A binder for this site on a bacterial short-chain dehydrogenase has to cover methionines, tyrosines and aliphatic side chains while also satisfying the hydroxyls, charges and exposed loop backbone among them. Burying the greasy surface is generally favorable, but a polar group that loses its water needs a new partner. All structures and binding changes described here come from computation, and none has been checked by experiment.

The target sequence is: MGKMTGKVALISGGAEGIGGTVAELFVAEGGSVMLGDLQLEKAKAHAAKLGPNADAVQLDVRSLEQWEAAVAATLARFGKLTTLCNIAGISEPGNTVDVDLDSWHRHIDINLTGSFYGCRAAIPALAASGEPATIVNVGSMLAQRASGNMAAYCASKAGVTHLTKTVALDCAERGLKIRANTVHPGAIRTPMYNRYLNAGGATPEQIEAVMASAHPMGRVGEPDEVARAILFLSCEDSSFTSGTDLNVDGASAIRS

The starting design is an 89-residue minibinder: SDDENKEKLKVLLKLLSAILKDLEEELEESESDSDSDSDDDDSSINKNKKYWIKTIKKLIEKAEDSDDDDTEELIDQMLELLEELFGFN

The predicted pose of the binder on its target:
């Protein structure tokens, strides 16, 4: 019996990347998933590949109305909501004086406000499920280890971290069977990284060696490694874990 | 070591140059598919590409003008940019 049997997840950023991998893992573990994504056609294609226990919905996380519609669509399609994963986000560089102000606002609006809207829209449905429910918000190692050239991103992900602790306390104090936790990925293999392993006349071995020198465990992580951490926080194995920070970063945040 | 740092820089320049070429091509195709007057067509994706192109060009130019004393700092800057670009944050 799978770890997500009987569970229904709404996943923002579910069309690809970590979110797409979480969706795959949840379905493989017996769950049902609604993929919320700005890129609806990509989300539909991924959901179709996963089979009848997956579906997709348009979701711009900056819109509370679209969040409310995504929750309603999840309830209509699968009958309940037990699991929220706030995974959608952006990352753009910029030091304090040079970061584009539009970029600053987009980080706040998407990474932080978007996660808040997800929690706000989903909690009534999570509580109404009548069973233990979970929220997992994706932070970043940069929520804990600042980078001088990532002002907007660091601020937004630090905000997500503390918001998550507030949500965990609020739910517990009100007697809601909802746990809320943050996963902090470090450097995780992406399709973009894989695309460039052969590029520019450098060999994959040369590129991997250079990138390895920047990571304490000598490699980047795999999306499945983050997805398994999210699964742990989304299932009964973590039933007494709420308000925590789970680092999946190969010791990068604590590097000297 | 100095030899290790010089080799890292060579690999990083090859990688950044390849990424720059692809980003320039993708942006050109994207702007060709969308009309030139729509704010909806200047999405976060296209704004990110424009920013990455500008930033990569600055680092490549800086590397071409650098002397030996700058190599370690430049490697750190290039690795940081690649971490950001590859979504390793």
């Amino acid at each position: 019996m799978g770890k997500m049997t009987g569970k229904v997840a709404l996943i923002s950023g579910g069309a690809e990347g970590i979110g797409g991998t979480v969706a795959e893992l949840f379905v493989a573990e017996g769950g049902s998933v609604m993929l919320g994504d700005l890129q609806l056609e990509k989300a539909k294609a991924h959901a179709a590949k996963l089979g009848p226990n997956a579906d997709a919905v348009q979701l711009d996380v900056r819109s509370l109305e679209q969040w409310e519609a995504a929750v309603a669509a999840t309830l209509a399609r699968f009958g309940k909501l037990t699991t929220l994963c706030n995974i959608a986000g952006i990352s753009e560089p910029g030091n304090t004086v040079d970061v584009d102000l539009d970029s600053w606002h987009r980080h706040i609006d998407i990474n932080l406000t978007g996660s808040f809207y997800g929690c706000r829209a989903a909690i009534p449905a999570l509580a109404a499920s009548g069973e233990p429910a979970t929220i997992v918000n994706v932070g970043s190692m940069l929520a804990q280890r600042a980078s001088g050239n990532m002002a907007a991103y660091c601020a937004s992900k630090a905000g997500v971290t503390h918001l998550t602790k507030t949500v965990a306390l609020d739910c517990a104090e009100r007697g809601l069977k909802i746990r809320a936790n943050t996963v902090h990925p470090g450097a995780i293999r992406t399709p973009m990284y894989n695309r460039y392993l052969n590029a520019g006349g450098a060999t994959p071995e040369q590129i991997e060696a250079v990138m390895a020198s920047a990571h304490p465990m000598g490699r980047v992580g795999e999306p499945d490694e983050v997805a398994r951490a999210i699964l742990f926080l989304s299932c009964e194995d973590s039933s007494f874990t709420s308000g925590t920070d789970l680092n999946v970063d190969g010791a990068s945040a604590i590097r000297s | 070591s100095d030899d290790e740092n010089k080799e890292k820089l060579k690999v990083l320049l090859k990688l950044l140059s390849a990424i720059l070429k692809d980003l320039e091509e993708e942006l050109e195709e994207s702007e060709s598919d969308s009309d030139s007057d729509s704010d909806d067509d200047d999405s976060s994706i296209n704004k990110n590409k424009k920013y990455w192109i500008k930033t990569i060009k600055k680092l490549i130019e800086k590397a071409e003008d650098s002397d030996d004393d700058d190599t370690e700092e430049l490697i750190d800057q290039m690795l940081e940019l690649l971490e950001e670009l590859f979504g390793f944050n």

Binder helix 1 lies along target Y196, I207 and V210, while helix 2 meets target E92 and P93. Helix 3 rests against target M192 and M211, and the short tail after it reaches target A187, S140 and Y153.

## Mutant 1: E7S/L15I/Y51M

With E7S/L15I/Y51M, predicted binding is weaker than for the starting design, which remains the running best. In helix 1, S7 gives up a marginal contact with target Q206, and I15 leans on target I207 where leucine met Y196. In helix 2, M51 exchanges a light touch on target P93 for contacts with E92 and D100. Less cover for target Y196 may be the cost, but the three effects cannot be separated.

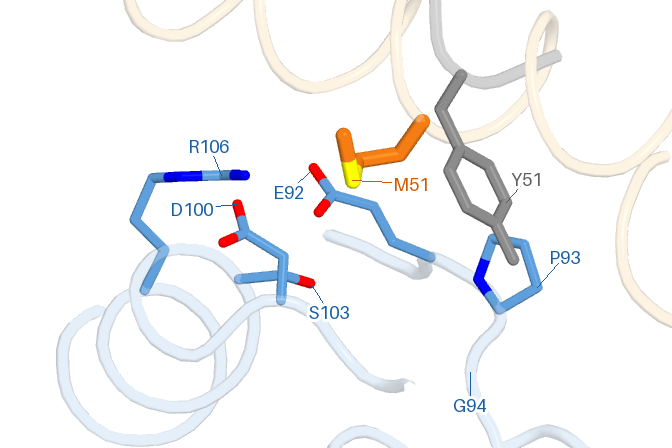
Y51M is shown with the old side chain in gray, the new one in orange, and target residues including E92, P93 and D100 in blue. In every panel, a dashed line is a polar contact in that particular model; some don't hold up in repeat predictions, and the text doesn't count them.

## Mutant 2: L85I/N89V

The modelled interface improves with L85I/N89V, which becomes the running best. At the binder's C-terminus, V89 loses asparagine's hydrogen bond to target S91 but stays against L142 and Y153, and its backbone now bonds to target Y153 as well as S140. In helix 3, I85 draws back from target M192. A compact nonpolar residue plausibly suits the tail's surroundings, although neither substitution is tested alone.

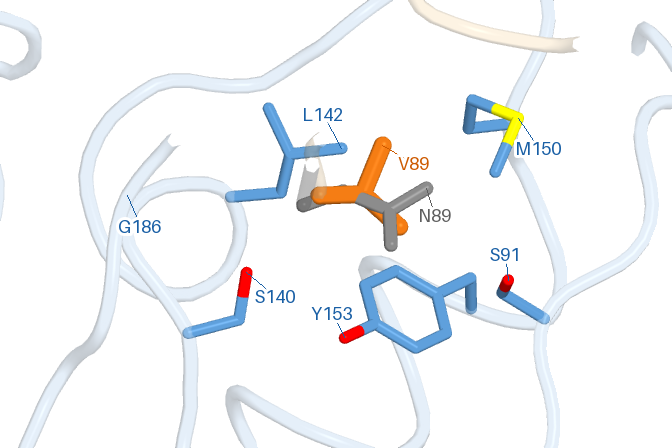
N89V is shown among target S91, S140, L142 and Y153.

## Mutant 3: V11I/K14I/E83Q

V11I/K14I/E83Q leaves predicted binding about the same and is not kept. In helix 1, I11 adds target A202 to its neighbors, and position 14 moves from target G200 to G201 and A202. In helix 3, Q83 loses the glutamate's hydrogen bond to target H215. Added nonpolar contact and lost polar contact may roughly cancel.

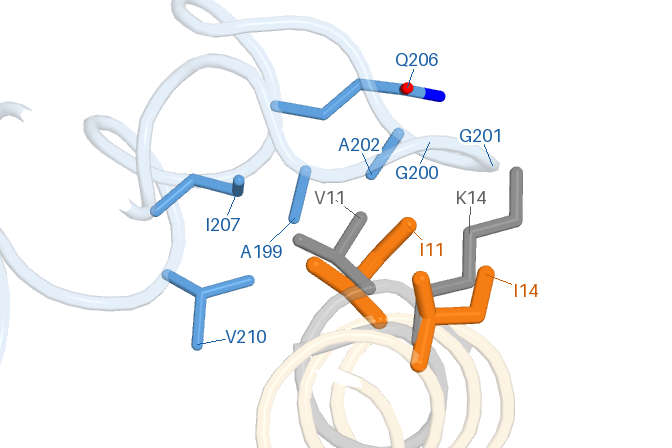
V11I and K14I are shown beside target G200, G201, A202, Q206, I207 and V210.

## Mutant 4: E84L

E84L is expected to reduce affinity, so the running best stands. This helix 3 glutamate hydrogen-bonds to target N149, whereas leucine settles among target S91, E92, P93, M150 and Y153, with a backbone bond to S91. The binder shifts, and although it gains contacts elsewhere, helix 2 loses its polar links to target R106, D100 and N149. Accommodating the leucine appears to cost more than its burial returns.

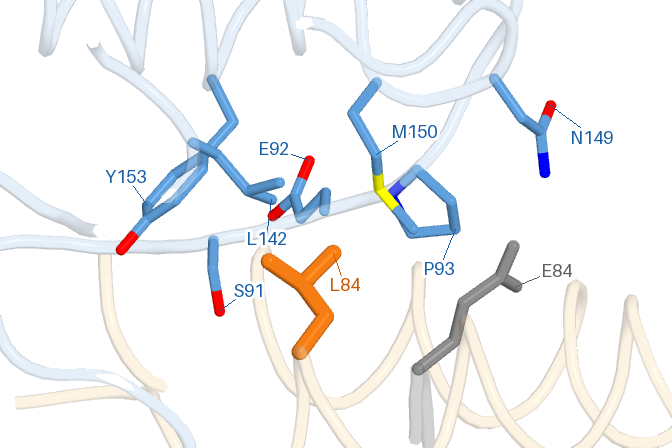
E84L is shown with target S91, E92, P93, N149, M150 and Y153.

## Mutant 5: F86L

The modelled interface deteriorates with F86L, and the substitution is dropped. From helix 3, the phenylalanine spans target M192, Y193, Y196 and M211, while its backbone hydrogen-bonds to T190. Leucine retains only target M192 and Y193, and binder L79 also comes away from target V210 and M211. The smaller side chain probably underfills this methionine and tyrosine pocket.

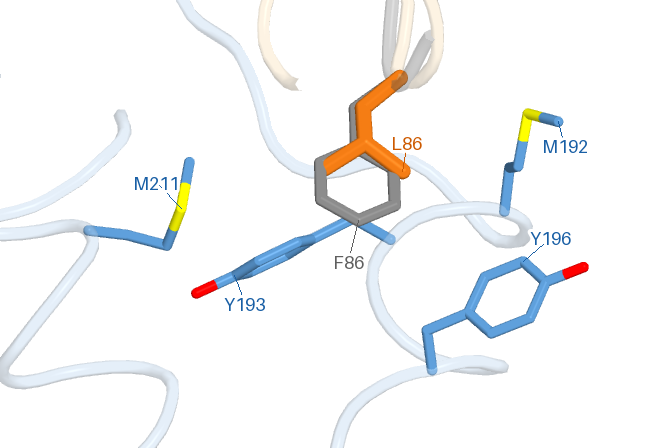
F86L is shown against target M192, Y193, Y196 and M211.

## Mutant 6: L15F/E84A/V89A

Predicted binding is much weaker for L15F/E84A/V89A, which is discarded. F15 adds contact with target I207, but A84 trades the hydrogen bond to target N149 for contact with M150. A89 only grazes target Y153 and K157, without valine's backbone bonds or its contact with target L142. The whole binder also moves. A loosened tail is a reasonable suspect, though any of the three changes could contribute.

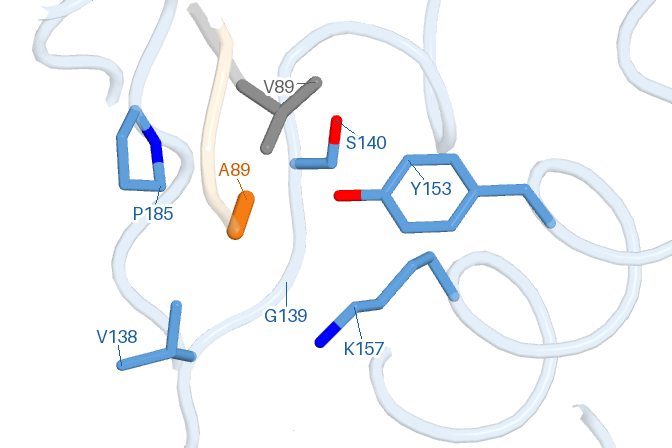
V89A is shown near target S140, Y153 and K157, with the old binder superimposed on the new pose.

## Mutant 7: A18W/D22V

A18W/D22V is expected to reduce affinity sharply and is not carried forward. Both positions face target Y196 from helix 1. The tryptophan extends to target G200, which binder K14 then no longer meets, and valine cannot make aspartate's hydrogen bond to the tyrosine. Binder L15 also leaves target Y196, and binder F86 leaves target M192. Crowding by the indole, the missing hydrogen bond, or both may be responsible.

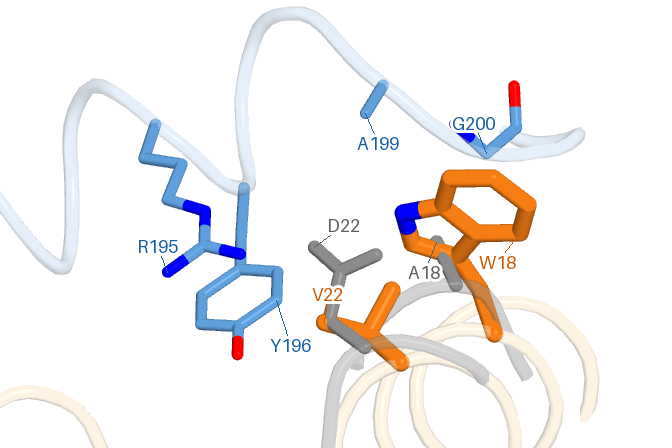
A18W and D22V are shown with target R195, Y196, A199 and G200.

## Mutant 8: K8E/L12Y

K8E/L12Y weakens predicted binding, leaving the running best in place. Both helix 1 positions still lie against target V210, and Y12 even adds a hydrogen bond to its backbone, while binder L79 loses touch with that valine. The charge reversal or the larger ring could matter, but the contacts offer no clear explanation.

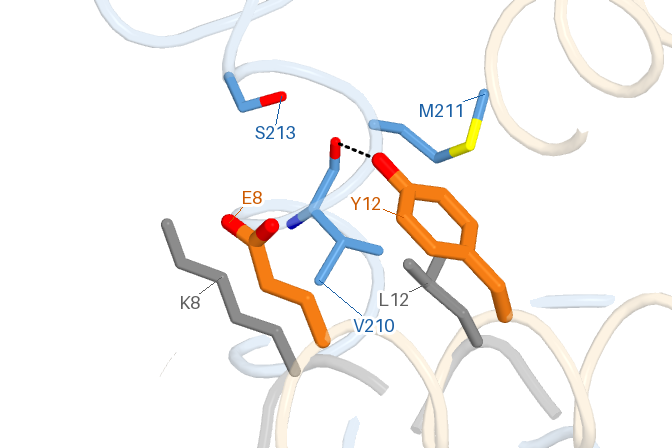
K8E and L12Y are shown near target V210, M211 and S213.

## Mutant 9: F86M

With F86M the modelled interface deteriorates, so phenylalanine stays. Methionine reaches target M192, Y193 and Y196 but misses M211 and the backbone bond to T190. The hydrogen bond from binder E83 to target H215 goes too. As with leucine, hydrophobicity alone seems insufficient, and the broad, rigid ring may help seat helix 3.

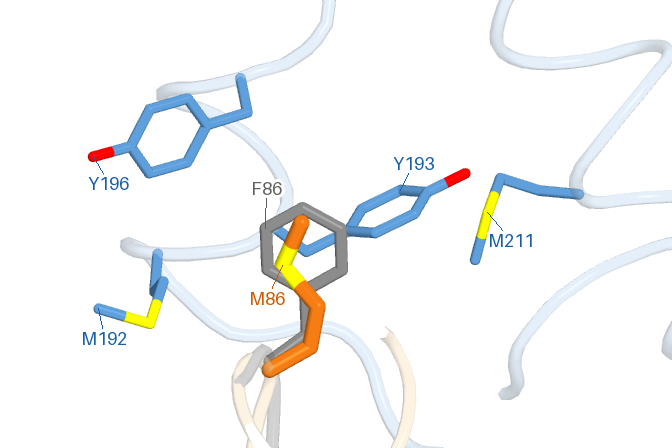
F86M is shown among target M192, Y193, Y196 and M211.

## Mutant 10: F88M

F88M is expected to enhance affinity and joins L85I/N89V in the running best. This tail methionine keeps the ring's neighbors, target A187, I188, Y193 and V220, and gains a main-chain hydrogen bond with the backbone of I188. Its flexibility may let the two backbones approach more favorably. Binder V89 adjusts as well, gaining target A187 while losing its bond to S140 and its packing against Y153.

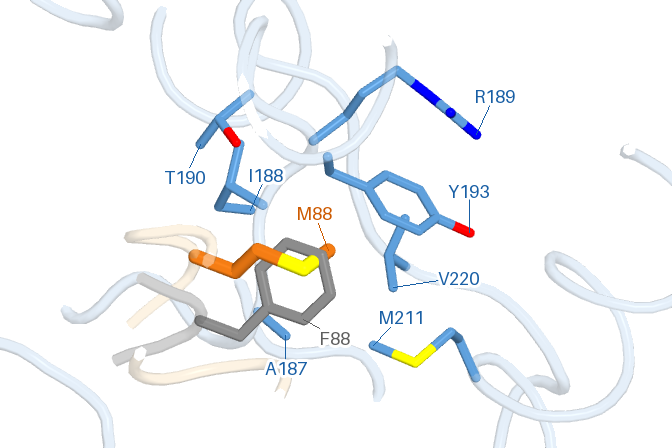
F88M is shown with target A187, I188, Y193 and V220.

## Mutant 11: E80Q

Predicted binding is essentially unchanged by E80Q, which is not retained. Glutamine hydrogen-bonds to target S147 from helix 3 just as glutamate does. A serine hydroxyl can pair with either an amide or a carboxylate, so the charge appears dispensable here.

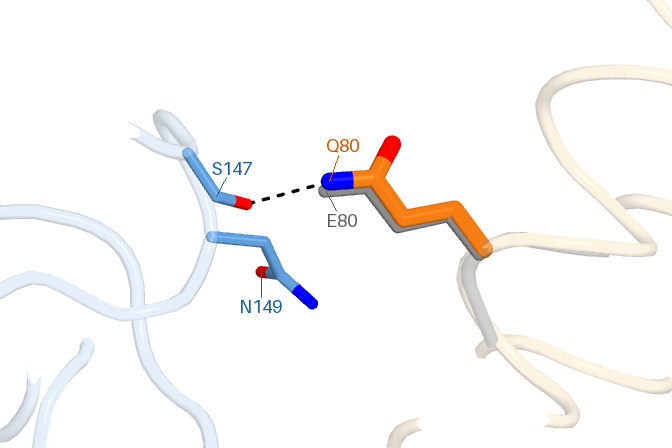
E80Q is shown beside target S147 and N149.

## Mutant 12: L82N

The modelled interface deteriorates badly with L82N, and leucine is kept. Both side chains contact target M211 from helix 3, but asparagine puts a polar amide against a partner that offers little to replace its water. Further away, binder L15 loses target I207, binder K47 its salt bridge to target D100, and binder E83 its bond to target H215. This suggests that the leucine also helps hold the helices in position.

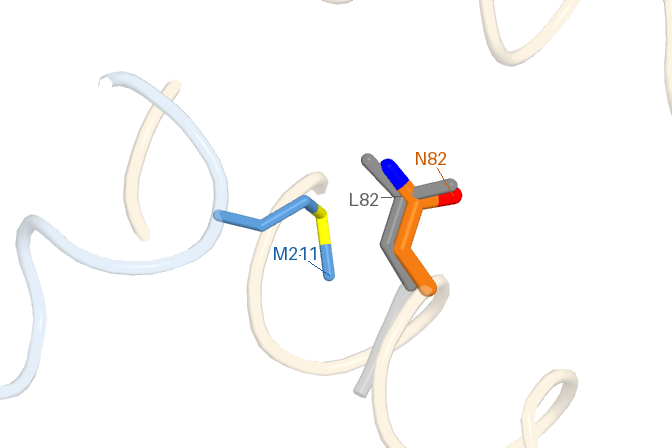
L82N is shown next to target M211.

## Mutant 13: Y51F/E84S/F86L

Y51F/E84S/F86L is expected to leave affinity about where it is, and the running best does not change. F51 stays on target P93, while S84 swaps contact with target M150 for hydrogen bonds to S91. L86 loses target M211 but, unlike in mutant 5, keeps Y196 and the backbone bond to T190. The serine may compensate, or leucine may fit better now that binder M88 is present.

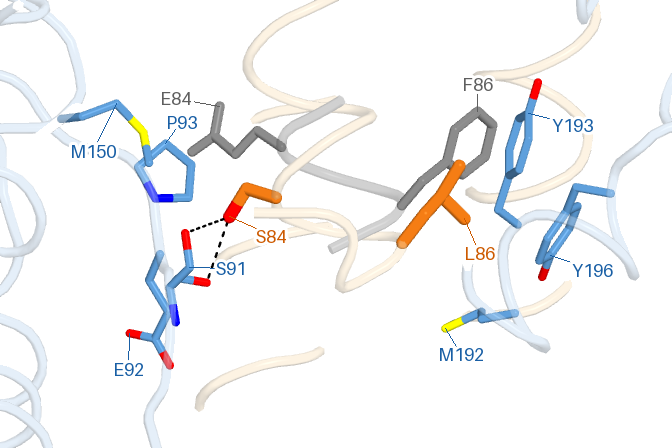
E84S and F86L are shown with target S91, M150, M192, Y193 and Y196.

## Mutant 14: K54R/T55Q/L79I

Predicted binding is stronger with K54R/T55Q/L79I, and all three are carried forward. In helix 3, I79 keeps target V210 and M211 and adds A214. In helix 2, R54 and Q55 just brush target D98 and N149, respectively, where their predecessors had no lasting contact. Binder S44 and N48 also gain hydrogen bonds to target D100 and E92. The benefit could come from snugger nonpolar packing, a better seated helix 2, or both.

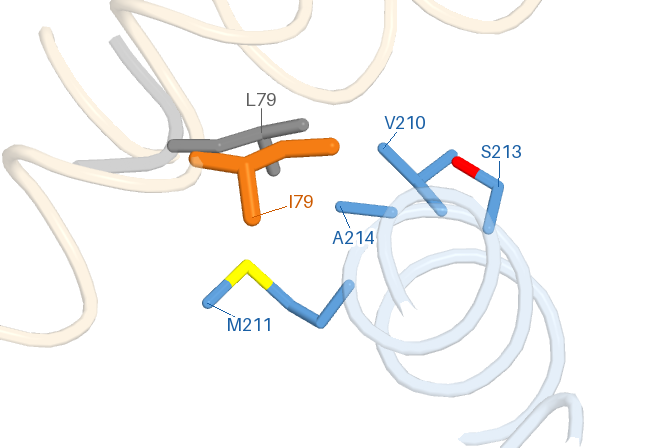
L79I is shown against target V210, M211, S213 and A214.

## Mutant 15: V11I/M88Q

V11I/M88Q makes predicted binding far weaker and is set aside. I11 has the same partners as valine. Q88, however, leaves target I188, Y193 and V220, forfeits the main-chain bond, and only skims target S91 and T190. Several helix 2 contacts disappear too. Glutamine is close to methionine in length, so its polarity is the likely difficulty in this hydrophobic recess.

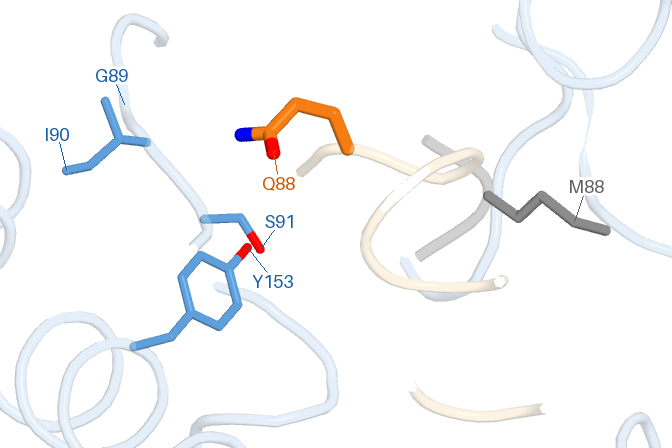
M88Q is shown near target G89, I90, S91 and Y153, with the old binder overlaid on the new pose.

## Mutant 16: S44I

The modelled interface holds about level with S44I, which is not adopted. The helix 2 serine hydrogen-bonds to target D100 and R106, whereas isoleucine simply rests against D100 and S103. Binder N48 also loses its bond to target E92. These bonds may be worth little in competition with water, or the new packing may offset them.

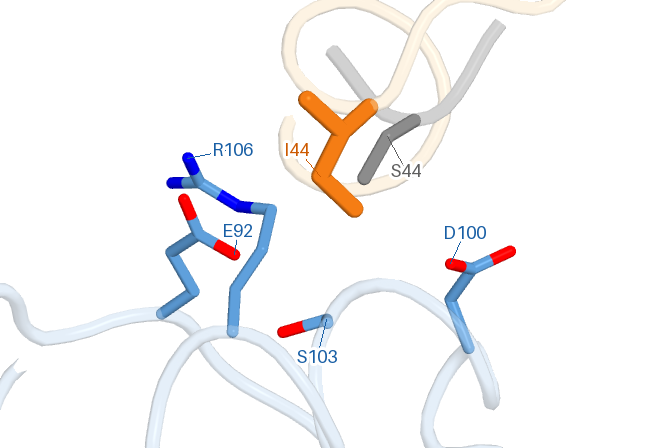
S44I is shown with target E92, D100, S103 and R106.

## Mutant 17: V11I

V11I alone makes no appreciable difference to predicted binding, so valine remains. Either side chain sits against target Q206, I207 and V210. Because this is the same background as mutant 15, the result points to M88Q as the source of that large predicted loss.

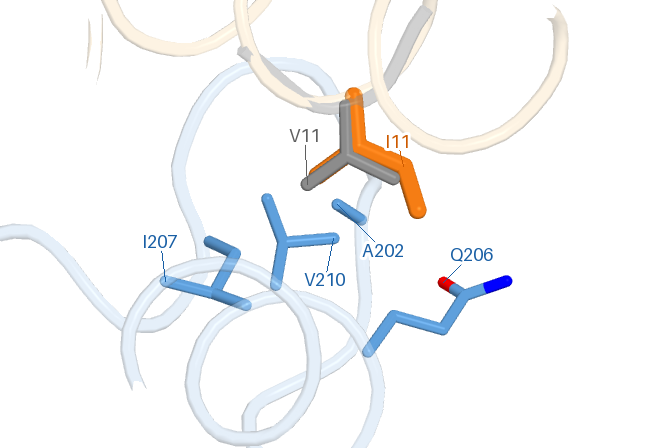
V11I is shown beside target A202, Q206, I207 and V210.

## The resulting design

The overall best is mutant 14, which carries K54R/T55Q/L79I/L85I/F88M/N89V. Its predicted binding is far stronger than that of the starting design, and its interface is modelled with confidence.

Its sequence is: SDDENKEKLKVLLKLLSAILKDLEEELEESESDSDSDSDDDDSSINKNKKYWIRQIKKLIEKAEDSDDDDTEELIDQMIELLEEIFGMV

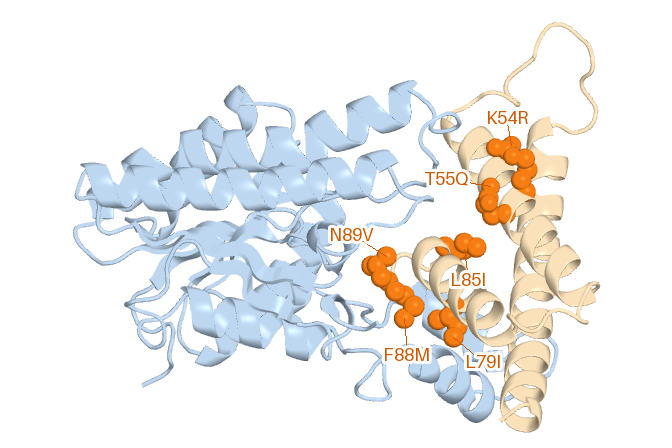
The whole final complex is shown with the target in pale blue, the binder in pale orange, and the side chains that differ from the start as orange spheres.

## What this target wants

The predictions favor a hydrophobic helix 3 and tail whose backbone can still hydrogen-bond to the target's loops. Binder position 82 prefers leucine to a polar amide against target M211. Position 86 is best served by phenylalanine among target M192, Y193, Y196 and M211, with leucine tolerated only in one combination. Position 88 favors flexible, nonpolar methionine beside target I188, ahead of phenylalanine and far ahead of glutamine. Binder I79 and V89 fit the same pattern, although each arrives with other substitutions.

Around this core, the models support keeping binder L15, A18 and D22 near target Y196, and a polar side chain at binder position 84. Binder positions 11, 44 and 80 tolerate the changes tried. The predictions argue against amides at the hydrophobic anchors, and against added bulk that gains local contacts while disturbing established ones elsewhere.